The binder, an antibody Fv, covered a surface of a Rib/alpha-like domain-containing protein from Lactobacillus jensenii made up of several strands, neighbouring loops and a short stretch of helix. All structures and binding effects described here were computed and would need experiments to confirm them.

Target sequence: MTQRVETDSHGQLPENADSGIKNLGDLPEGTHAVWGQGAQTIVDGMKPGETKDVPATIEFPDGSTKDVTIPVYKTSTRDQGTLNLPTDKVPVDDTKHITDEDKGKVIDNVKKSNPDKDITDAHVDDDGTFHGKVDGQDVVVPGTETVVEKQKESLNPPTDKVPVDDTKHITDEDK

Starting design: VH: QVQLQQSGAELVKPGASVKLSCKASGYDFTNYIMNWVRQRPEQGLEWIGWIYAKYGLTQYNEKFKGKATLTTDTSSSTAYMQLSRLTSEDSAVYFCARVQNDNTFGYWGQGTLVTVSA VL: DIVMTQSPATLSVTPGDRVSLSCRASQSIRHILHWYQQKSHESPRLLIKYASRLASGIPSRFSGSGSGSDFTLSINSVEPEDVGVYYCQNMKTDATTFGAGTKLELK

Structure prediction before any mutation:
């Protein structure tokens, strides 16, 4: 009757539990599922990569219901491969020479879009490229995704990404 | 049939603690969250928190953190709420309510009256 | 932190009246709203689930409507036994919230 549901990259359940119904298309039209109380709290307490049964109910079009548990997998950083891109870019005067203040804003925006990740060794290059570590793995967000040139003439080409040393030794003057 | 039987009325002095019980029957106690709700005289329903014995999880209304402590004894199918440092503001009827997986509070205990009086 | 606002606070009615009780959420809760009836000296009773679905054993004179942040409980023709307080409940969040209630009383 049920199948595994995966959270999004932020550890959030889908709005409804329909994806946890096995073969939904074979059930009567109008069948749907809803999460029970505590569903998101259970998931919030899970470690990434865990699967736990989460309460839900299936509602049929005749008004009848069936209580179920749906196995929920909390997406891990290893499943993602990279960080989520920041939803906001930092407006800057020069996308190739951002200030230390703007580097701090880039770090904040990356962390805001990755609240489920423990990012260590965070630093930002002069072109806005973000570097850090998650679970001991180097992660990178290109400057083209972190900053934008002010004055809406954002036609300045993004700088090429320059590979950075994967070590933990960090300077804002990285190259 | 699902039944929630709450402990009897309490008359206590300010500064004391009280432990209220809600004994469940007619269902698998560990598979359903138990909620607690306060109703002060002539006032509305206030959610206090819930406990889920299956995973040992609780969530509290911020207003009741430090005031209420929720526990269970799965061998007796009983949920408990301890209220600490009681004041006259804590005088109320306290309900337990089992949530159904469809998110409704379909089963309520009869309520326990707590009176805090000097 | 979803605040549920019910209006009016008190509604005085005559048997046979058609009445509507309002519940407004401070942000969208989709349709994940329940209504409870509490008669004097009783535990609350589930009345409407998911904004519009009648709970088992509830008379058909009760109905619910709305979605998002605006919800209405309607009683087609009020009966004397409908006297009590009506609470809406947000269950979109695990930390559930109730409205302050609407008291229905007879004139």
């Amino acid at each position: 009757m049920t199948q595994r549901v995966e959270t999004d990259s932020h550890g959030q359940l889908p709005e409804n539990a329909d994806s946890g119904i096995k073969n939904l298309g074979d059930l009567p039209e109008g069948t749907h599922a809803v999460w029970g109380q505590g569903a998101q709290t259970i998931v919030d307490g899970m470690k990434p990569g865990e699967t736990k049964d989460v309460p839900a109910t299936i509602e049929f079009p005749d008004g009848s219901t069936k209580d179920v548990t749906i196995p929920v997998y909390k997406t891990s950083t290893r499943d993602q491969g990279t960080l989520n891109l920041p939803t906001d870019k930092v407006p800057v005067d020069d996308t190739k020479h951002i200030t230390d203040e703007d580097k701090g804003k880039v770090i904040d925006n990356v962390k805001k879009s990755n609240p489920d990740k423990d990012i260590t060794d965070a630093h930002v290059d002069d072109d806005g490229t973000f570097h850090g570590k998650v679970d001991g793995q180097d992660v990178v967000v290109p400057g083209t995704e972190t900053v934008v040139e002010k004055q809406k003439e954002s036609l300045n080409p993004p700088t090429d990404k320059v590979p950075v040393d994967d070590t933990k030794h960090i300077t804002d003057e990285d190259k | 049939q699902v039944q929630l039987q709450q402990s009897g009325a309490e008359l206590v002095k300010p500064g004391a603690s009280v432990k209220l019980s809600c004994k469940a029957s007619g269902y698998d106690f560990t598979n359903y969250i138990m909620n607690w709700v306060r109703q002060r005289p002539e006032q509305g329903l206030e959610w206090i928190g819930w406990i889920y014995a299956k995973y040992g999880l609780t969530q509290y209304n911020e207003k009741f953190k430090g005031k209420a402590t929720l526990t269970t004894d799965t061998s007796s199918s009983t949920a408990y709420m301890q209220l600490s440092r009681l004041t006259s503001e804590d005088s109320a009827v306290y309900f337990c309510a089992r949530v159904q997986n469809d998110n409704t509070f379909g089963y309520w205990g009869q309520g326990t009256l707590v009176t805090v009086s000097a | 932190d979803i605040v549920m606002t019910q209006s009016p606070a008190t509604l005085s009615v005559t048997p046979g009246d058609r009445v509507s009780l309002s519940c407004r959420a401070s942000q969208s809760i989709r349709h994940i709203l329940h209504w409870y009836q509490q008669k004097s000296h009783e535990s609350p009773r589930l009345l409407i689930k998911y904004a519009s679905r009648l709970a088992s054993g509830i008379p058909s004179r009760f109905s619910g409507s709305g979605s998002g942040s605006d919800f209405t409980l309607s009683i087609n023709s009020v009966e004397p036994e409908d006297v009590g307080v009506y609470y809406c409940q947000n269950m979109k969040t695990d930390a559930t919230t109730f409205g302050a209630g609407t008291k229905l009383e007879l004139k």

Numbering runs sequentially along each chain rather than by an antibody scheme. Binder residues are marked heavy or light, and unmarked residues belong to the target.

In the starting model, Q37 on a target loop was surrounded by heavy I33, N35, W50, V99 and N103 and light M91 and D94. Heavy Y52, Y55 and L57 covered I42 in the helix. Heavy CDR3 and light CDR2 lay against the strands, while light R30 formed a salt bridge with E15. Each trial was compared with the baseline, the best design up to that point.

In the presence of light I32L, predicted binding appeared enhanced. The isoleucine in CDR1 had made no lasting contact, whereas leucine packed against V34, and neighbouring light H31 gained a hydrogen bond to E59. Leucine branches farther from the backbone, which may have let it reach this hydrophobic spot on the strand. The mutation entered the baseline.

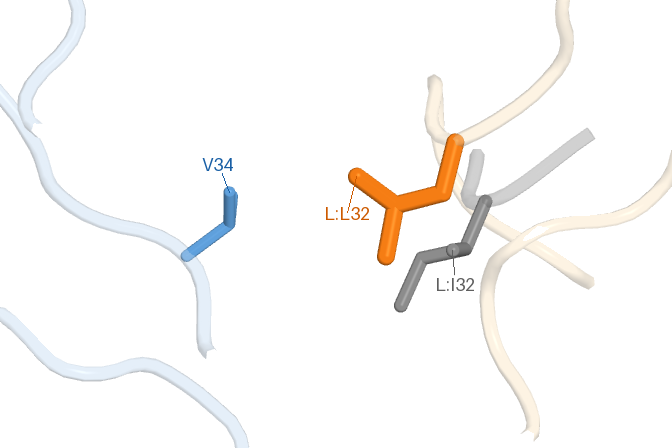
Light I32L beside V34, with the old side chain gray, the new one orange and target residues blue, as in all close-ups. Throughout, dashed lines are the polar contacts of just the one model drawn; the text goes by what most predictions agree on, which may be fewer bonds.

Applied to the baseline, heavy Y55F + heavy D102R + light D94N was predicted to disfavor binding. Without its hydroxyl, heavy F55 kept I42 but lost K52 and the hydrogen bond to the D53 backbone. Heavy R102 left T65 and stretched across P55, A56, T57 and D67, while light N94 kept most of the aspartate's bonds. Light L32 also came off V34. These losses may have outweighed the arginine's new contacts, and the set was dropped.

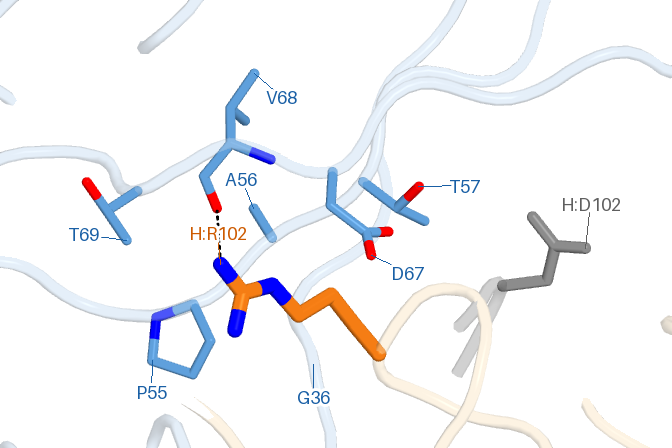
Heavy D102R near P55, T57 and D67, with the old binder laid onto the new pose.

If the binder underwent heavy V99F + heavy N103D + light R53L, its complex was expected to form far less readily. Heavy V99 had packed against Q37, heavy N103 had bonded to the backbone of W35 and Q37, and light R53 had rested on G63. The variant could not be placed reliably, so its contacts offered no explanation, though added bulk or charge beside Q37 was a plausible cause. None was kept.

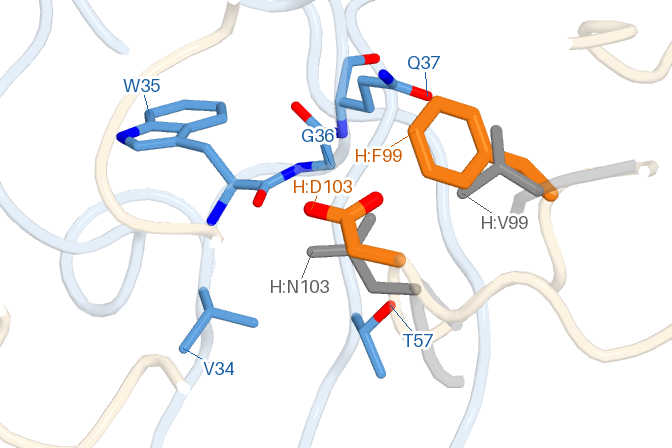
Heavy N103D and V99F near W35, G36 and Q37, with the variant laid onto the earlier pose.

Heavy Q100H + heavy D102K + light Y50K likely made the binder neither tighter nor looser in the model. Heavy H100 turned a glancing contact with D67 into a hydrogen bond, and both lysines formed salt bridges with E59. However, the pose shifted, and light 50 lost V34, heavy Y55 lost I42 and light R30 lost E15. The new charge pairs seemed only to offset what was given up, and the baseline stood.

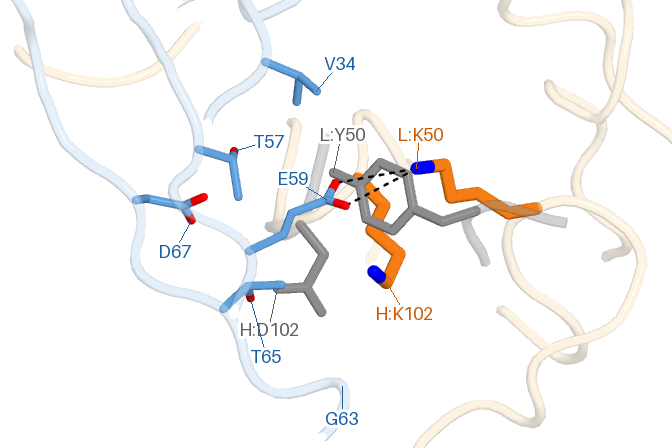
Heavy D102K and light Y50K among V34, E59, T65 and D67.

Heavy N103G + light R53L could be thought of as neutral for predicted binding. Glycine gave up the asparagine's hydrogen bonds to W35 and Q37, while light L53 packed against E59 as well as G63. Nearby, heavy N101 gained bonds to the backbone of A56 and V68, perhaps compensating. The pair was not adopted.

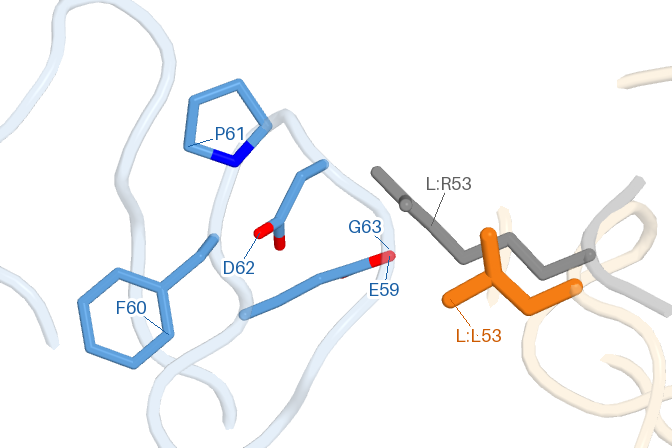
Light R53L beside the stretch from E59 to G63.

With heavy Y52F + heavy N103G + light Y50F present, computed binding appeared stronger. Heavy F52 still packed on I42, and light F50 on V34 and E59. Heavy G103 again lost its contacts as heavy N101 bonded to A56 and V68. Neither tyrosine had hydrogen-bonded to the target, so removing their hydroxyls may have made the rings easier to bury, but no single mutation could be credited. All three were carried forward.

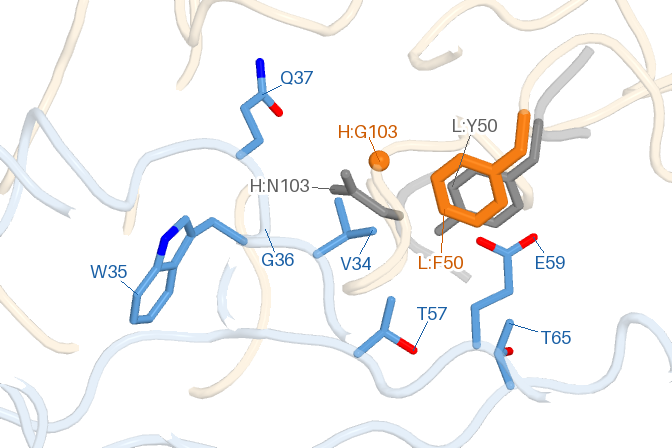
Light Y50F and heavy N103G near V34, W35, Q37 and E59.

Applied alone, heavy V99F strongly disfavored predicted binding and was rejected. Valine had fitted against Q37, but the larger ring only grazed it, and heavy N101 lost its bond to V68. The space beside Q37 was probably too small for phenylalanine, which could also account for the earlier trial containing this mutation.

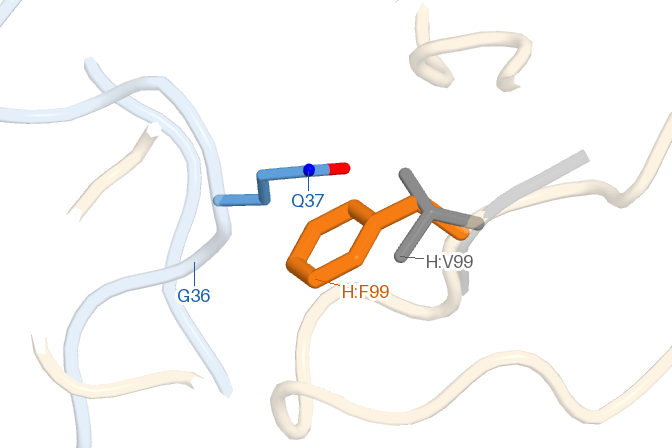
Heavy V99F beside G36 and Q37.

With heavy W50L + heavy N101K, the complex was expected to form much less readily. The broad tryptophan ring had covered Q37, G38 and T41, and the asparagine had bonded to the backbone of A56 and V68. No dependable pose emerged. Leucine offers less surface and lysine lacks the amide's short donor-acceptor pairing, so either could have been responsible. Both were discarded.

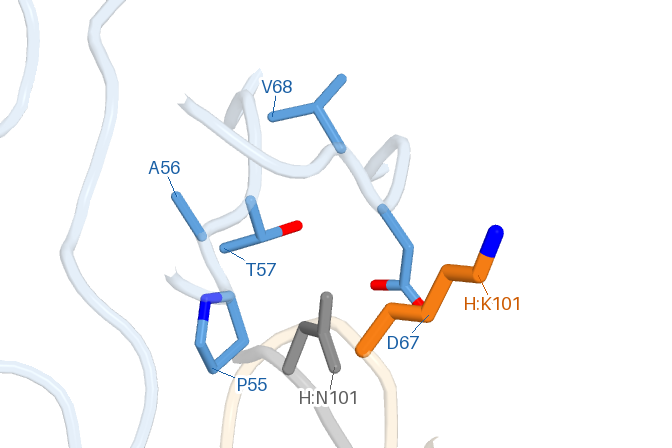
Heavy N101K near A56, D67 and V68, with the variant laid onto the earlier pose.

Heavy Q100N + light F50Y + light D94L likely made a far looser binder, according to the prediction. Heavy N100 merely brushed D67, where the glutamine had held no contact, and light Y50 lost V34. Light L94 packed against Q40 and T41 but gave up all the aspartate's hydrogen bonds to Q37, G38 and T41. Putting a nonpolar group against these polar partners was the most evident cost, although it was not tested alone. The baseline was unchanged.

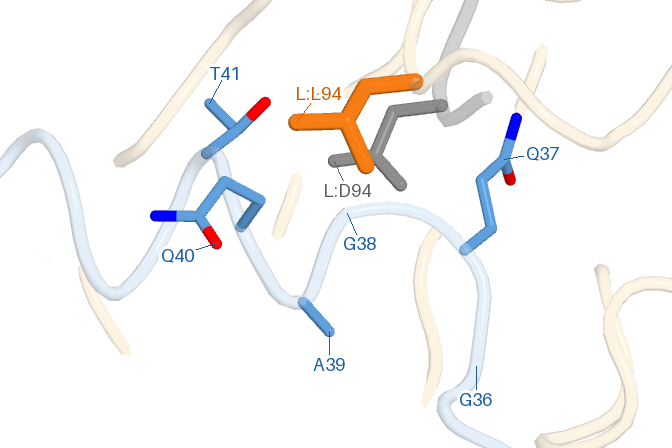
Light D94L beside the segment from G36 to T41.

Light R53L on its own amounted to a neutral mutation for computed binding. In this baseline the arginine formed a salt bridge with E59 and a hydrogen bond to the P61 backbone. Leucine kept only the packing on G63, while light H31 settled against E59 and light F50 against T65. The salt bridge thus seemed dispensable, but the mutation was not adopted here.

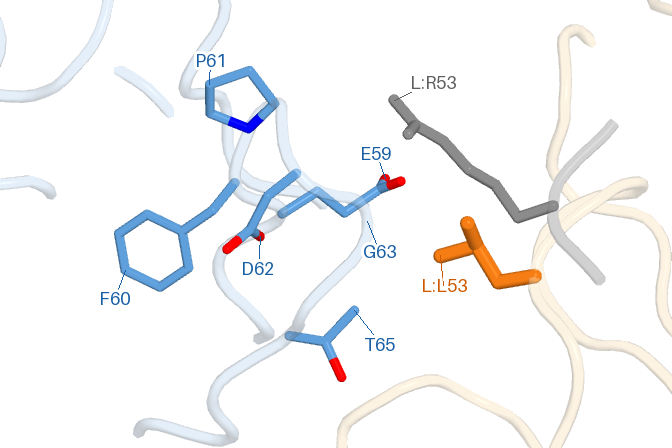
Light R53L near E59, P61 and G63.

In the presence of light R30S + light F50Y + light M91L, modelled binding appeared diminished. The short serine lost the salt bridge to E15, the tyrosine lost V34, and the leucine no longer touched Q37 as the flexible methionine had. Each removed a contact, so the cost could not be apportioned, and the set was left behind.

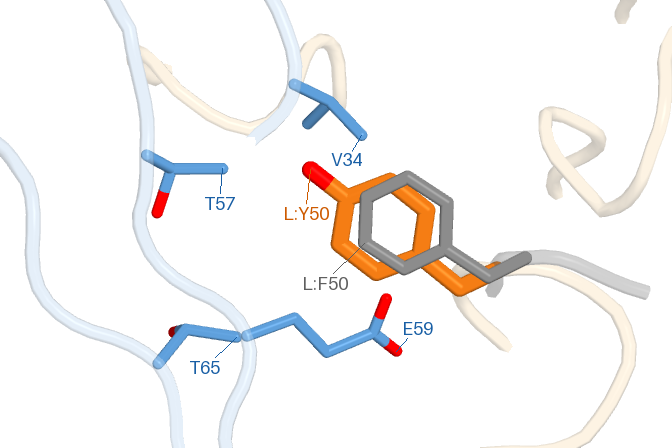
Light F50Y among V34, T57, E59 and T65.

Applied to the baseline, light F50K was predicted to disfavor binding and was not kept. Lysine formed a salt bridge with E59 but abandoned the ring's packing on V34. Covering this patch appeared to be worth more than pairing with its charge. The earlier neutral result with lysine had involved two other mutations and a comparison against tyrosine.

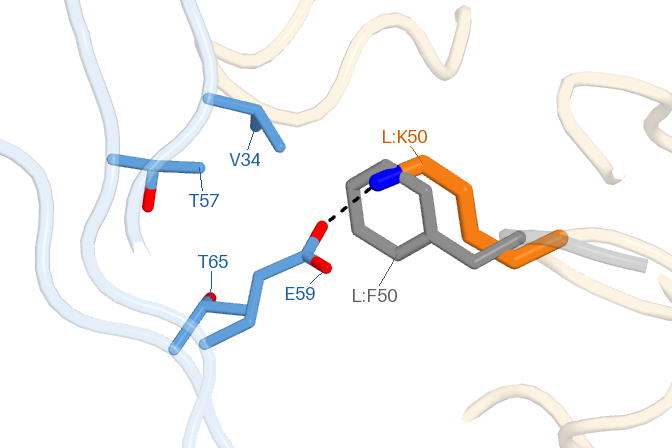
Light F50K near V34 and E59.

If the binder took on heavy N101D + light R30G + light F50Y, the complex was expected to form far less readily. Heavy D101 lost the backbone bonds to A56 and V68 and placed a negative charge beside D67. Light G30 lost E15, while light Y50 retained both V34 and E59. The aspartate, which cannot donate hydrogen bonds as the amide did, was a likely contributor, though not an isolated one. The baseline stood.

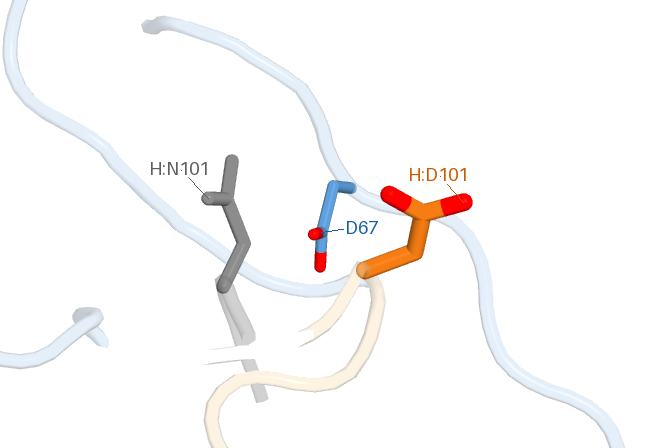
Heavy N101D beside D67, with the old binder laid onto the new pose.

Light R53L + light A95P likely made the binder tighter in the model. Leucine again kept G63 and gave up E59 and P61. Neither alanine nor proline at light 95 held a contact, and adjacent light D94 lost its bonds to Q37 and G38, so the contacts did not explain the gain. Because light R53L alone had been neutral on this baseline, the benefit presumably came from the proline, perhaps stiffening CDR3, or from the pairing. Both were carried forward.

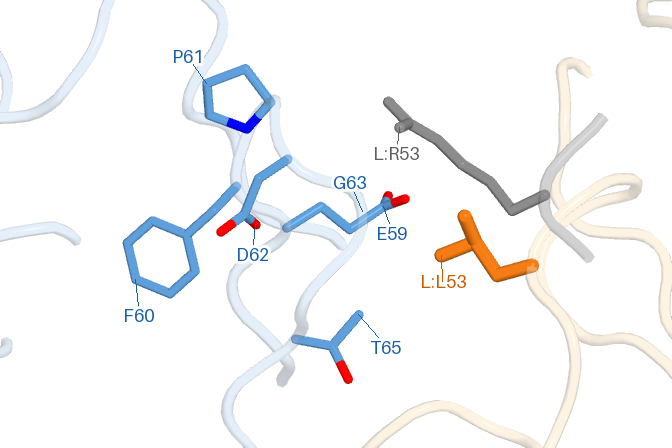
Light R53L near E59, G63 and T65.

Heavy Y55K + light L32Y was best seen as a large downgrade to predicted binding. Heavy Y55 had packed on I42 and K52 and bonded to D53, and light L32 had covered V34. The variant had no credible pose. Lysine may have been repelled by K52, or tyrosine may have been too bulky beside V34. Neither was kept.

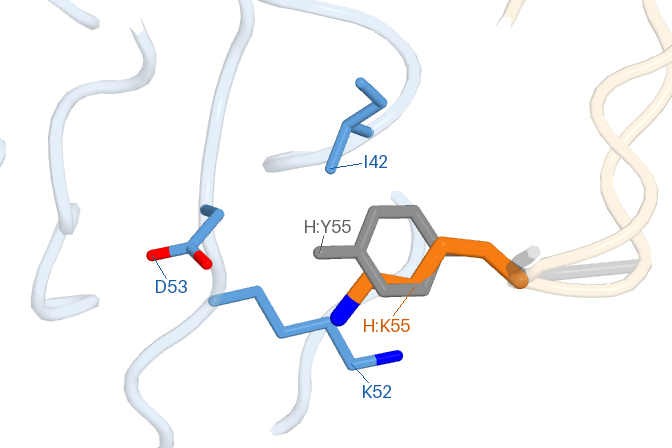
Heavy Y55K near I42, K52 and D53, with the variant laid onto the earlier pose.

The best design overall carried heavy Y52F + heavy N103G + light I32L + light Y50F + light R53L + light A95P. It had a confidently modelled interface and was predicted to bind far better than the starting design.

Final design: VH: QVQLQQSGAELVKPGASVKLSCKASGYDFTNYIMNWVRQRPEQGLEWIGWIFAKYGLTQYNEKFKGKATLTTDTSSSTAYMQLSRLTSEDSAVYFCARVQNDGTFGYWGQGTLVTVSA VL: DIVMTQSPATLSVTPGDRVSLSCRASQSIRHLLHWYQQKSHESPRLLIKFASLLASGIPSRFSGSGSGSDFTLSINSVEPEDVGVYYCQNMKTDPTTFGAGTKLELK

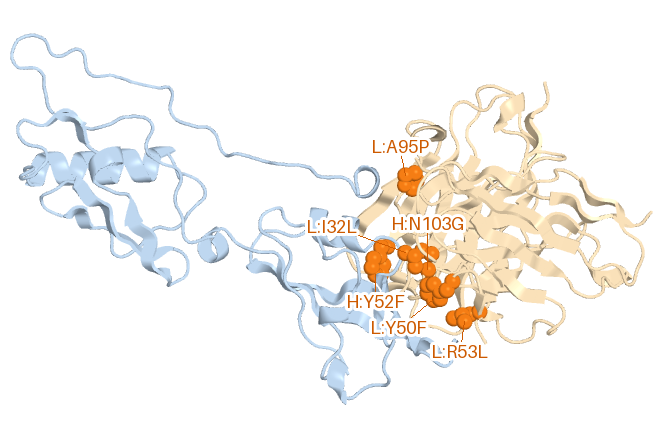
The final complex, with the target pale blue, the binder pale orange and side chains that differ from the start as orange spheres.

The predictions favored a close fit around Q37, with a small valine at heavy 99, a broad ring at heavy 50, a hydrogen-bonding asparagine at heavy 35 and methionine at light 91. They favored nonpolar cover for V34 from light L32 and F50, and for I42 from heavy F52, Y55 and L57, with the heavy Y55 hydroxyl reaching D53. The preferred polar partners were a neutral amide at heavy 101 for the strand backbone and arginine at light 30 for E15. Light P95 belonged to the best combination without touching the target.

The clearest things to avoid, each tested alone, were phenylalanine at heavy 99 and lysine in place of the ring at light 50. Combined mutations also argued against a charge at heavy 101, lysine at heavy 55, tyrosine at light 32 and leucine at light 94, even though light D94 was no longer a steady contact in the final model. Salt bridges to E59 brought no predicted advantage over nonpolar packing on that part of the target.